User: The surface I want a nanobody to grip is chemically mixed: basic side chains sit next to acidic ones, with polar serines and glutamines and a few greasy residues in between. How can one binder satisfy all of that? The target is a bacterial helix-turn-helix domain, shown first, followed by the starting nanobody.
Target: MDKKEKIKQDFGSHLQKLRVSKDLSIRKLASRSNLEYSQVQRIEQGKVNITLSTIHALAEGLEISTAELFTY
Starting nanobody: QVQLVESGGGLVQAGGSLRLSCAASGATIIDYFMTWFRQAPGKEREFVAAVLFNRGDTTYLPSVKGRFTISRDNAKNTVYLQMSSLKPEDTAVYYCGGRPYNDRSPDGDKKYWGQGTQVTVSS

Predicted complex (target, then binder):
Amino acid sequence: MDKKEKIKQDFGSHLQKLRVSKDLSIRKLASRSNLEYSQVQRIEQGKVNITLSTIHALAEGLEISTAELFTY
Amino acid sequence: QVQLVESGGGLVQAGGSLRLSCAASGATIIDYFMTWFRQAPGKEREFVAAVLFNRGDTTYLPSVKGRFTISRDNAKNTVYLQMSSLKPEDTAVYYCGGRPYNDRSPDGDKKYWGQGTQVTVSS
Repeated sequence: MDKKEKIKQDFGSHLQKLRVSKDLSIRKLASRSNLEYSQVQRIEQGKVNITLSTIHALAEGLEISTAELFTY
Repeated sequence: QVQLVESGGGLVQAGGSLRLSCAASGATIIDYFMTWFRQAPGKEREFVAAVLFNRGDTTYLPSVKGRFTISRDNAKNTVYLQMSSLKPEDTAVYYCGGRPYNDRSPDGDKKYWGQGTQVTVSS
């Protein structure tokens, strides 16, 4: 697995673990983040190189800092 | 219709071990994100562990990592929490929870809880 794919997969896995630990469905996190369901799903699958604005949207939906999104 | 029943709680001395069970009926646990949460008196409900649907990946509350192990037995439709090196701060009611993997529809956003099992760790 190349480095770029691992970065996306590691973030996606971390995001899923954070969401589950906060007892949120994909549907609920997407709604709270003002993102589409499919966007959140694909991010968790490691299929997306996400933008800065999406990072902030996810942090808001999870009610955590952006720094915490990258603590894994 | 979906029911989750926890068992295996009890009183144990610090350093001891317990195995909690969560038997499911009315649904097949392979289709669910299965979790353990706990709540001590006067404290917020706290995530403990989850076994994720697809690859069986697990995640843990940092303070229990290395001491607790979540697992599932699909044939028995049961999820387990093996707890070891127990500490007084692990004292809580432990709840098994389940959320459908396919949560795209409004009905799929439903979550199921057990009634909980008490774990008390004495010093």

Model: By matching each patch with its own chemistry. Everything here, poses and binding effects alike, is computed; nothing has been measured. Residues are numbered sequentially along each chain, not by an antibody scheme. In the starting model, the binder's F33 and L52 pack against the target's V20, R99 pairs with the target's D23, and the binder's CDR3 reaches toward I26, R27 and Y37. This design is the first baseline.

User: Take CDR1 first. What does the I30S mutant do?

Model: Predicted binding is essentially unchanged, so the baseline stays. I30 has no steady contact with the target, and neither does S30. Swapping a greasy side chain for a small polar one matters little here, presumably because the position doesn't meet the target.

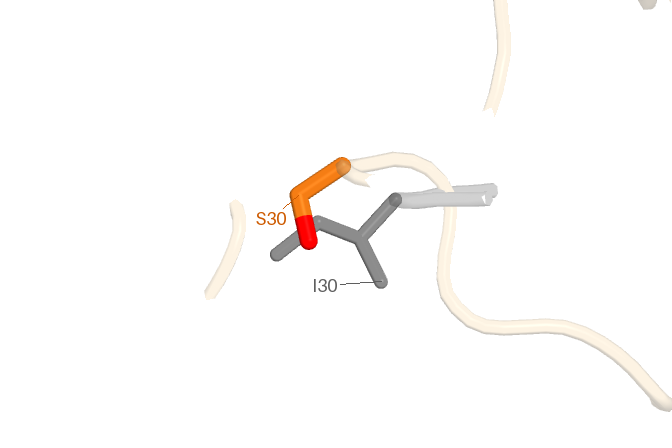
Close-up of I30S, old side chain gray and new one orange; target residues are blue in close-ups, but none is near enough to be drawn here. Dashes in these pictures mark polar contacts in a single prediction; some don't hold up in repeat predictions, and the text doesn't count them.

User: And R55G, in CDR2?

Model: This mutant outperforms the baseline in silico and becomes the new baseline. Neither R55 nor G55 touches the target steadily, but the binder's nearby D57 now forms a salt bridge with the target's K17. Perhaps removing a positive charge close to D57 in the chain leaves that acid freer to pair with K17.

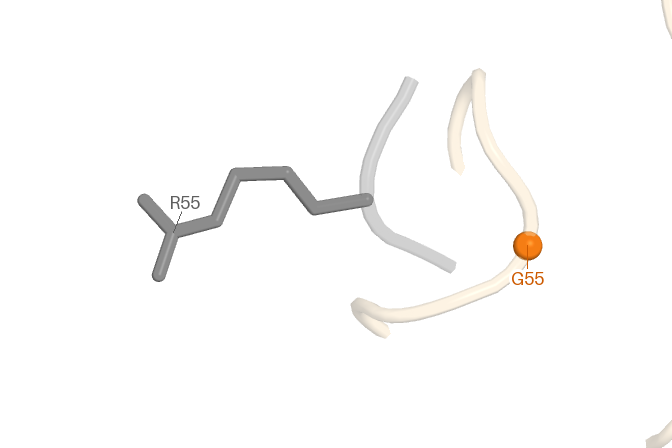
Close-up of R55G, with no target residue near enough to be drawn.

User: Now D57 itself. What happens with D57Y?

Model: The substitution is predicted to be severely damaging, and the baseline is kept. D57 hydrogen-bonds to the target's S13 and salt-bridges K17. With Y57 the model can't place the complex reliably, so no new contacts can be read. A likely reason is that tyrosine has no negative charge to offer K17.

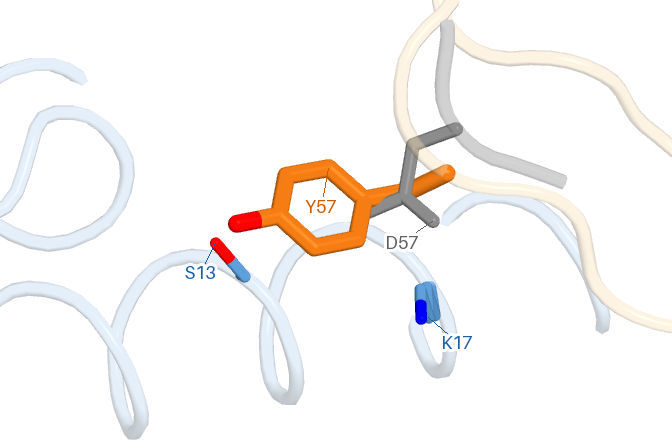
Close-up of D57Y beside the target's S13 and K17.

User: What about a double mutant, F33Q in CDR1 with G108S in CDR3?

Model: Predicted affinity stays about level, and neither substitution is carried forward. F33 packs on the target's Q16 and V20; Q33 keeps only V20. S108 just grazes S25 and R27, where G108 made no steady contact. Elsewhere, the binder's Y101 gains packing on I26 while D103 loses hydrogen bonds to Y37 and the I26 backbone. These gains and losses may offset each other, but the pair can't be separated.

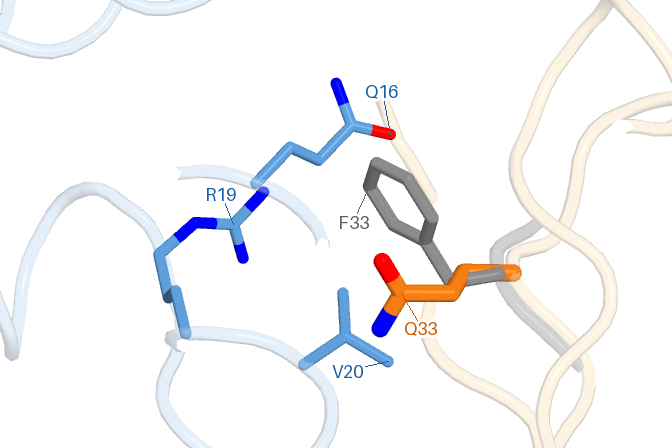
Close-up of F33Q with the target's Q16, R19 and V20.

User: Next, T58D in CDR2 together with R99H in CDR3?

Model: Predicted binding is sharply reduced, so the baseline remains. T58 only brushes K17, whereas R99 holds D23 through a salt bridge, hydrogen-bonds to its backbone, and packs on L24 and S25. The double mutant gives no trustworthy pose. Losing arginine's firm positive charge opposite D23 is a plausible cause, though T58D could share the blame.

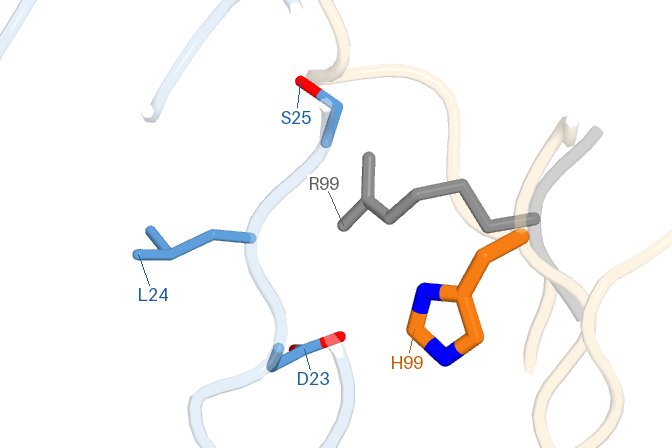
Close-up of R99H, laid onto the earlier pose, with the target's D23, L24 and S25.

User: Back to position 33, this time with an acid: F33D?

Model: It outperforms the baseline by a wide margin in silico and becomes the new baseline. Like Q33, D33 keeps packing on V20 but not on Q16. Y101 again gains I26, D103 again loses its hydrogen bonds, and L52 no longer packs on K17. Those contacts don't explain so large a gain. Since the uncharged Q33 brought none in its double mutant, the negative charge near the target's basic R19 may be what helps.

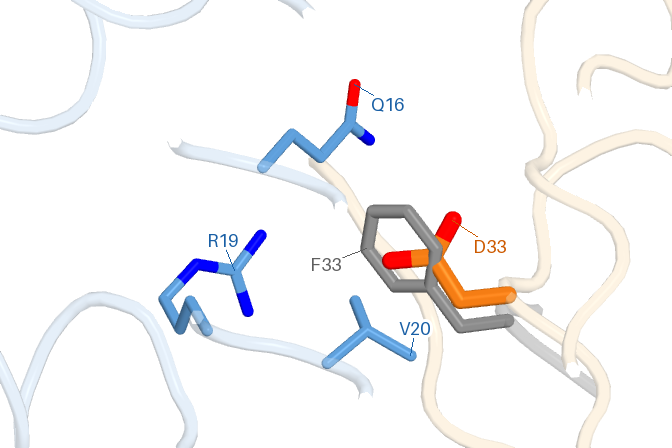
Close-up of F33D with the target's Q16, R19 and V20.

User: Then two CDR3 changes at once, R99Y and R104D?

Model: This pair is predicted to be heavily damaging, and the baseline holds. Y99 packs on D23, L24 and S25 and hydrogen-bonds to D23 and its backbone, but R99's salt bridge with D23 is gone. R104 offers a backbone hydrogen bond to the target's R27 and packs on Y37; D104 keeps the packing and salt-bridges R27. Extra contacts evidently don't rescue the model. The lost charge pairing at D23 may weigh heavily, but neither substitution is isolated.

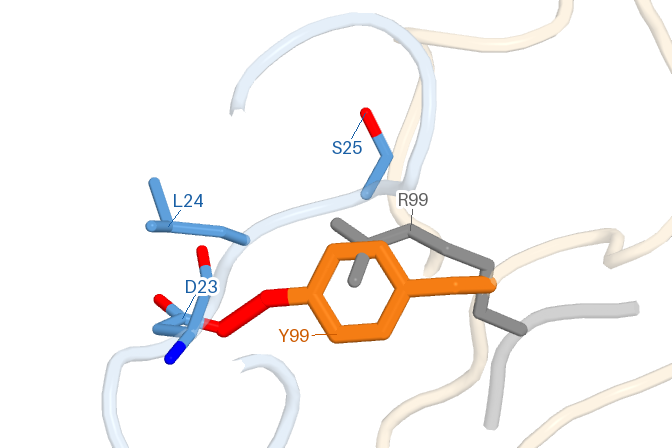
Close-up of R99Y with the target's D23, L24 and S25.

User: How about D109N, also in CDR3?

Model: Tolerated, with predicted affinity about the same; the baseline doesn't change. D109 packs on the target's R27 and salt-bridges it, while N109 packs on S25 instead. The charge seems dispensable here, perhaps because asparagine is still polar and similar in size.

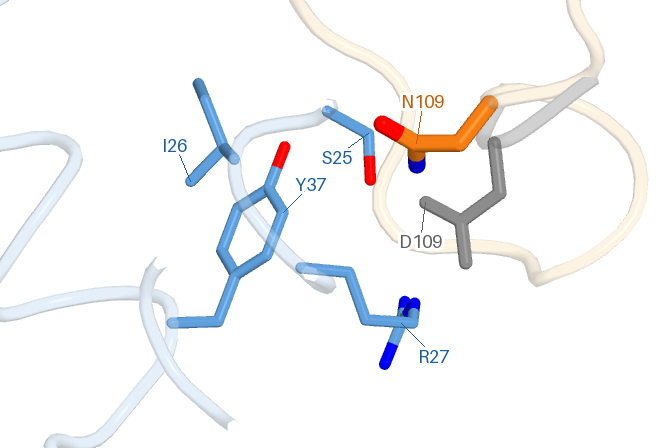
Close-up of D109N with the target's S25, I26, R27 and Y37.

User: Now T59D in CDR2 combined with R99M in CDR3?

Model: The double mutant far underperforms the baseline in silico and is dropped. D59 packs on K17 just as T59 does. M99 packs on D23, L24 and S25, but can't replace R99's salt bridge with D23. D33 even gains a hydrogen bond to Q16, without saving the result. An uncharged side chain facing D23 is a reasonable suspect, though T59D may contribute.

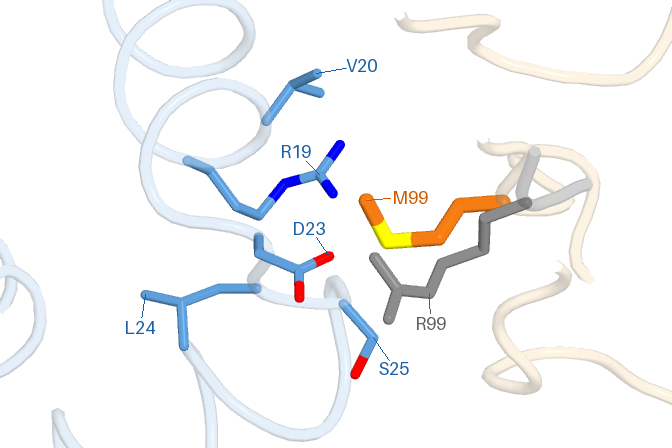
Close-up of R99M with the target's R19, V20, D23, L24 and S25.

User: What if I30S returns, paired with P100D in CDR3?

Model: Predicted affinity increases, and both substitutions enter the new baseline. Neither S30 nor D100 contacts the target steadily. Elsewhere, D33 gains a hydrogen bond to Q16 and R99 one to the backbone of L24, although R99 now also lies near the like-charged R19. I30S alone changed little in an earlier background, which points toward P100D without proving it. An added negative charge may suit this rather basic surface.

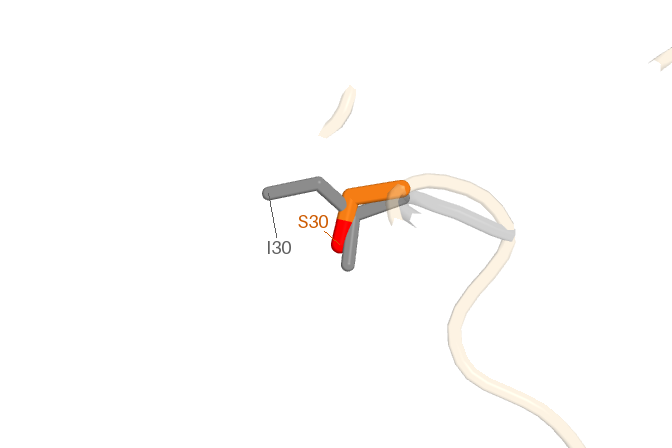
Close-up of I30S, with no target residue near enough to be drawn.

User: And T59E on its own?

Model: Predicted affinity falls steeply, so T59 stays. E59 still packs on K17, yet no salt bridge forms, and D33 loses its hydrogen bond to Q16 and its salt bridge with R19. An acid beside a lysine looks sensible on paper, so the local contacts don't explain the failure; the disturbance at D33 may be part of it.

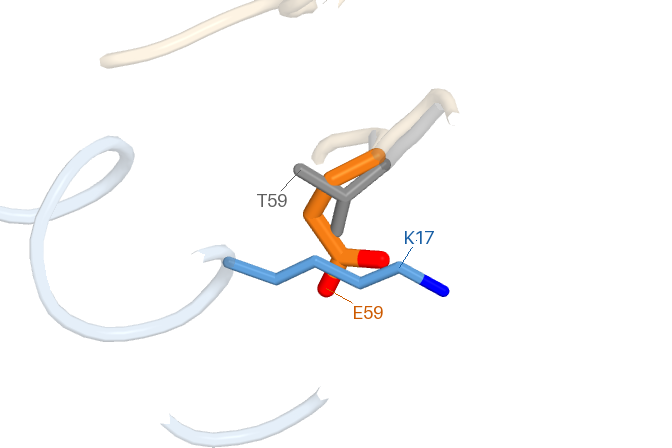
Close-up of T59E beside the target's K17.

User: What does L52N do in CDR2?

Model: It is predicted to be strongly damaging, leaving the baseline in place. L52 packs on Q16 and V20. N52 hydrogen-bonds to Q16 but loses V20, while D33's hydrogen bond to Q16 and D57's salt bridge with K17 also disappear. Most simply, a polar side chain is a poor partner for greasy V20.

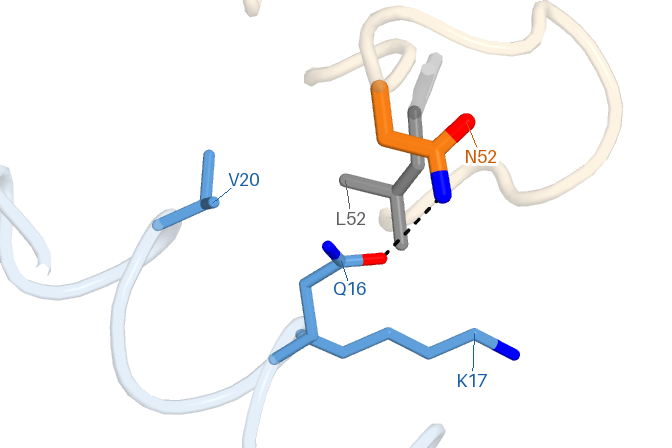
Close-up of L52N with the target's Q16, K17 and V20.

User: Position 109 again, now with a greasy side chain: D109L?

Model: Predicted binding is greatly reduced, and the mutant is set aside. In this baseline D109 hydrogen-bonds to S25 and salt-bridges R27; L109 merely skims S25. D33 also loses its contacts with Q16 and R19. Leucine can't hydrogen-bond through its side chain, which may be why it fares worse than asparagine did in an earlier background.

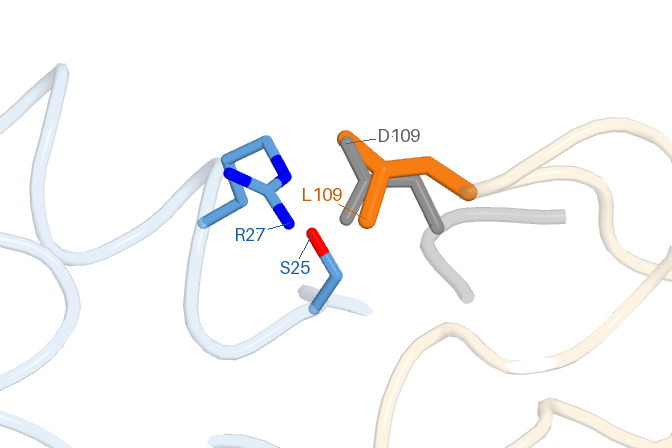
Close-up of D109L with the target's S25 and R27.

User: Then L52F together with R99P?

Model: The pair is predicted to be very damaging, so neither is kept. F52 retains the packing on Q16 and V20 and adds K17. P99 makes no steady contact, giving up the salt bridge with D23 and the hydrogen bond to the L24 backbone. The uncharged proline is the likelier problem, but L52F isn't tested alone.

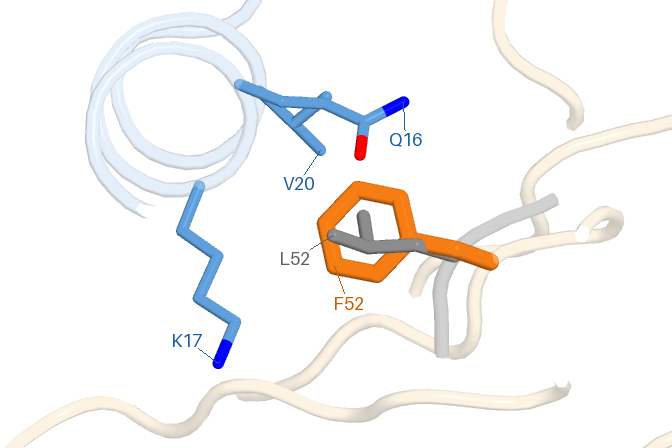
Close-up of L52F with the target's Q16, K17 and V20.

User: Can R99Q settle what position 99 needs?

Model: It helps, because it stands alone: this mutant underperforms the baseline badly in silico and isn't adopted. Q99 packs on S25 but loses the salt bridge with D23 and the hydrogen bond to the L24 backbone. The binder's K111 gains a hydrogen bond to the D23 backbone, evidently not enough to compensate. Glutamine is polar but neutral, so positive charge seems to be what D23 requires.

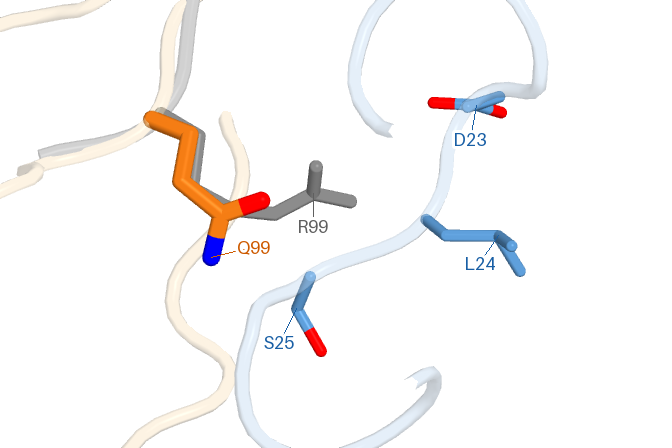
Close-up of R99Q with the target's D23, L24 and S25.

User: And D57W?

Model: Predicted affinity drops sharply; D57 remains. W57 packs on S13 and K17 but has neither the hydrogen bond to S13 nor the salt bridge with K17. As with tyrosine, an aromatic ring apparently can't stand in for the acid's charge.

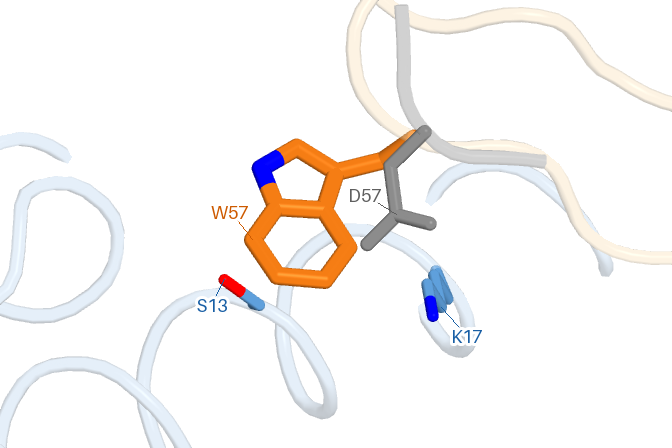
Close-up of D57W beside the target's S13 and K17.

User: What about R104Y in CDR3?

Model: The substitution is predicted to be damaging, though less drastically than many others, and the baseline is retained. Y104 keeps the backbone hydrogen bond to R27, the packing on Y37 and a hydrogen bond to Q41. Its own contacts therefore don't explain the drop. D33 loses Q16 and R19, and D57 loses S13, which may matter more.

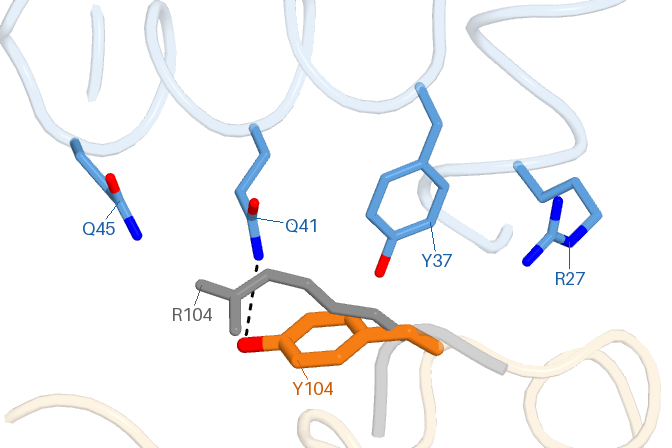
Close-up of R104Y with the target's R27, Y37, Q41 and Q45.

User: Which design comes out on top?

Model: The baseline carrying F33D, R55G, I30S and P100D, predicted to bind far better than the start, with a confidently modelled interface.
Final nanobody: QVQLVESGGGLVQAGGSLRLSCAASGATISDYDMTWFRQAPGKEREFVAAVLFNGGDTTYLPSVKGRFTISRDNAKNTVYLQMSSLKPEDTAVYYCGGRDYNDRSPDGDKKYWGQGTQVTVSS

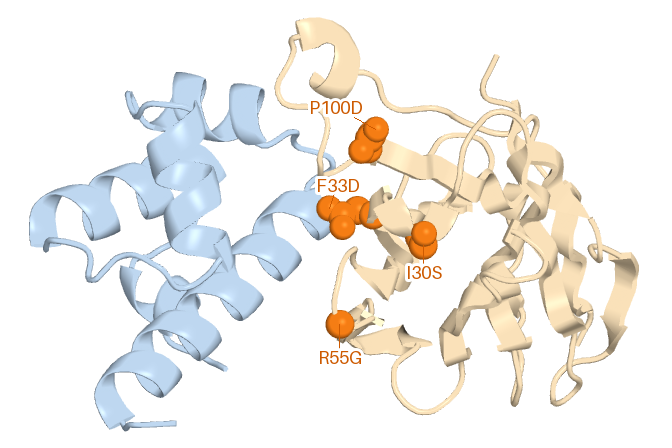
The whole final complex, target pale blue and binder pale orange, with the side chains that differ from the start as orange spheres.

User: So what does this target want from a binder?

Model: The predictions favor charges placed opposite their partners, around a small greasy contact. Position 99 wants arginine for D23: glutamine fails alone, and histidine, tyrosine, methionine and proline all fail in pairs. Position 57 wants aspartate for K17 and S13; avoid bulky aromatics. Position 33 favors aspartate near R19 and Q16, over phenylalanine or glutamine.

At 52, keep a greasy side chain against V20; leucine is the safe choice, since phenylalanine was only tried alongside the loss of R99. Position 109 should stay polar near S25 and R27, and leucine should be avoided. Keep T59, as glutamate fails there even beside K17, and keep R104, though its contacts don't show why. Away from direct contact, glycine at 55 is favored, and aspartate at 100 probably is too, while serine at 30 looks neutral. Above all, more contacts don't guarantee stronger predicted binding: several mutants pack well and still lose because, it seems, a key charge is missing.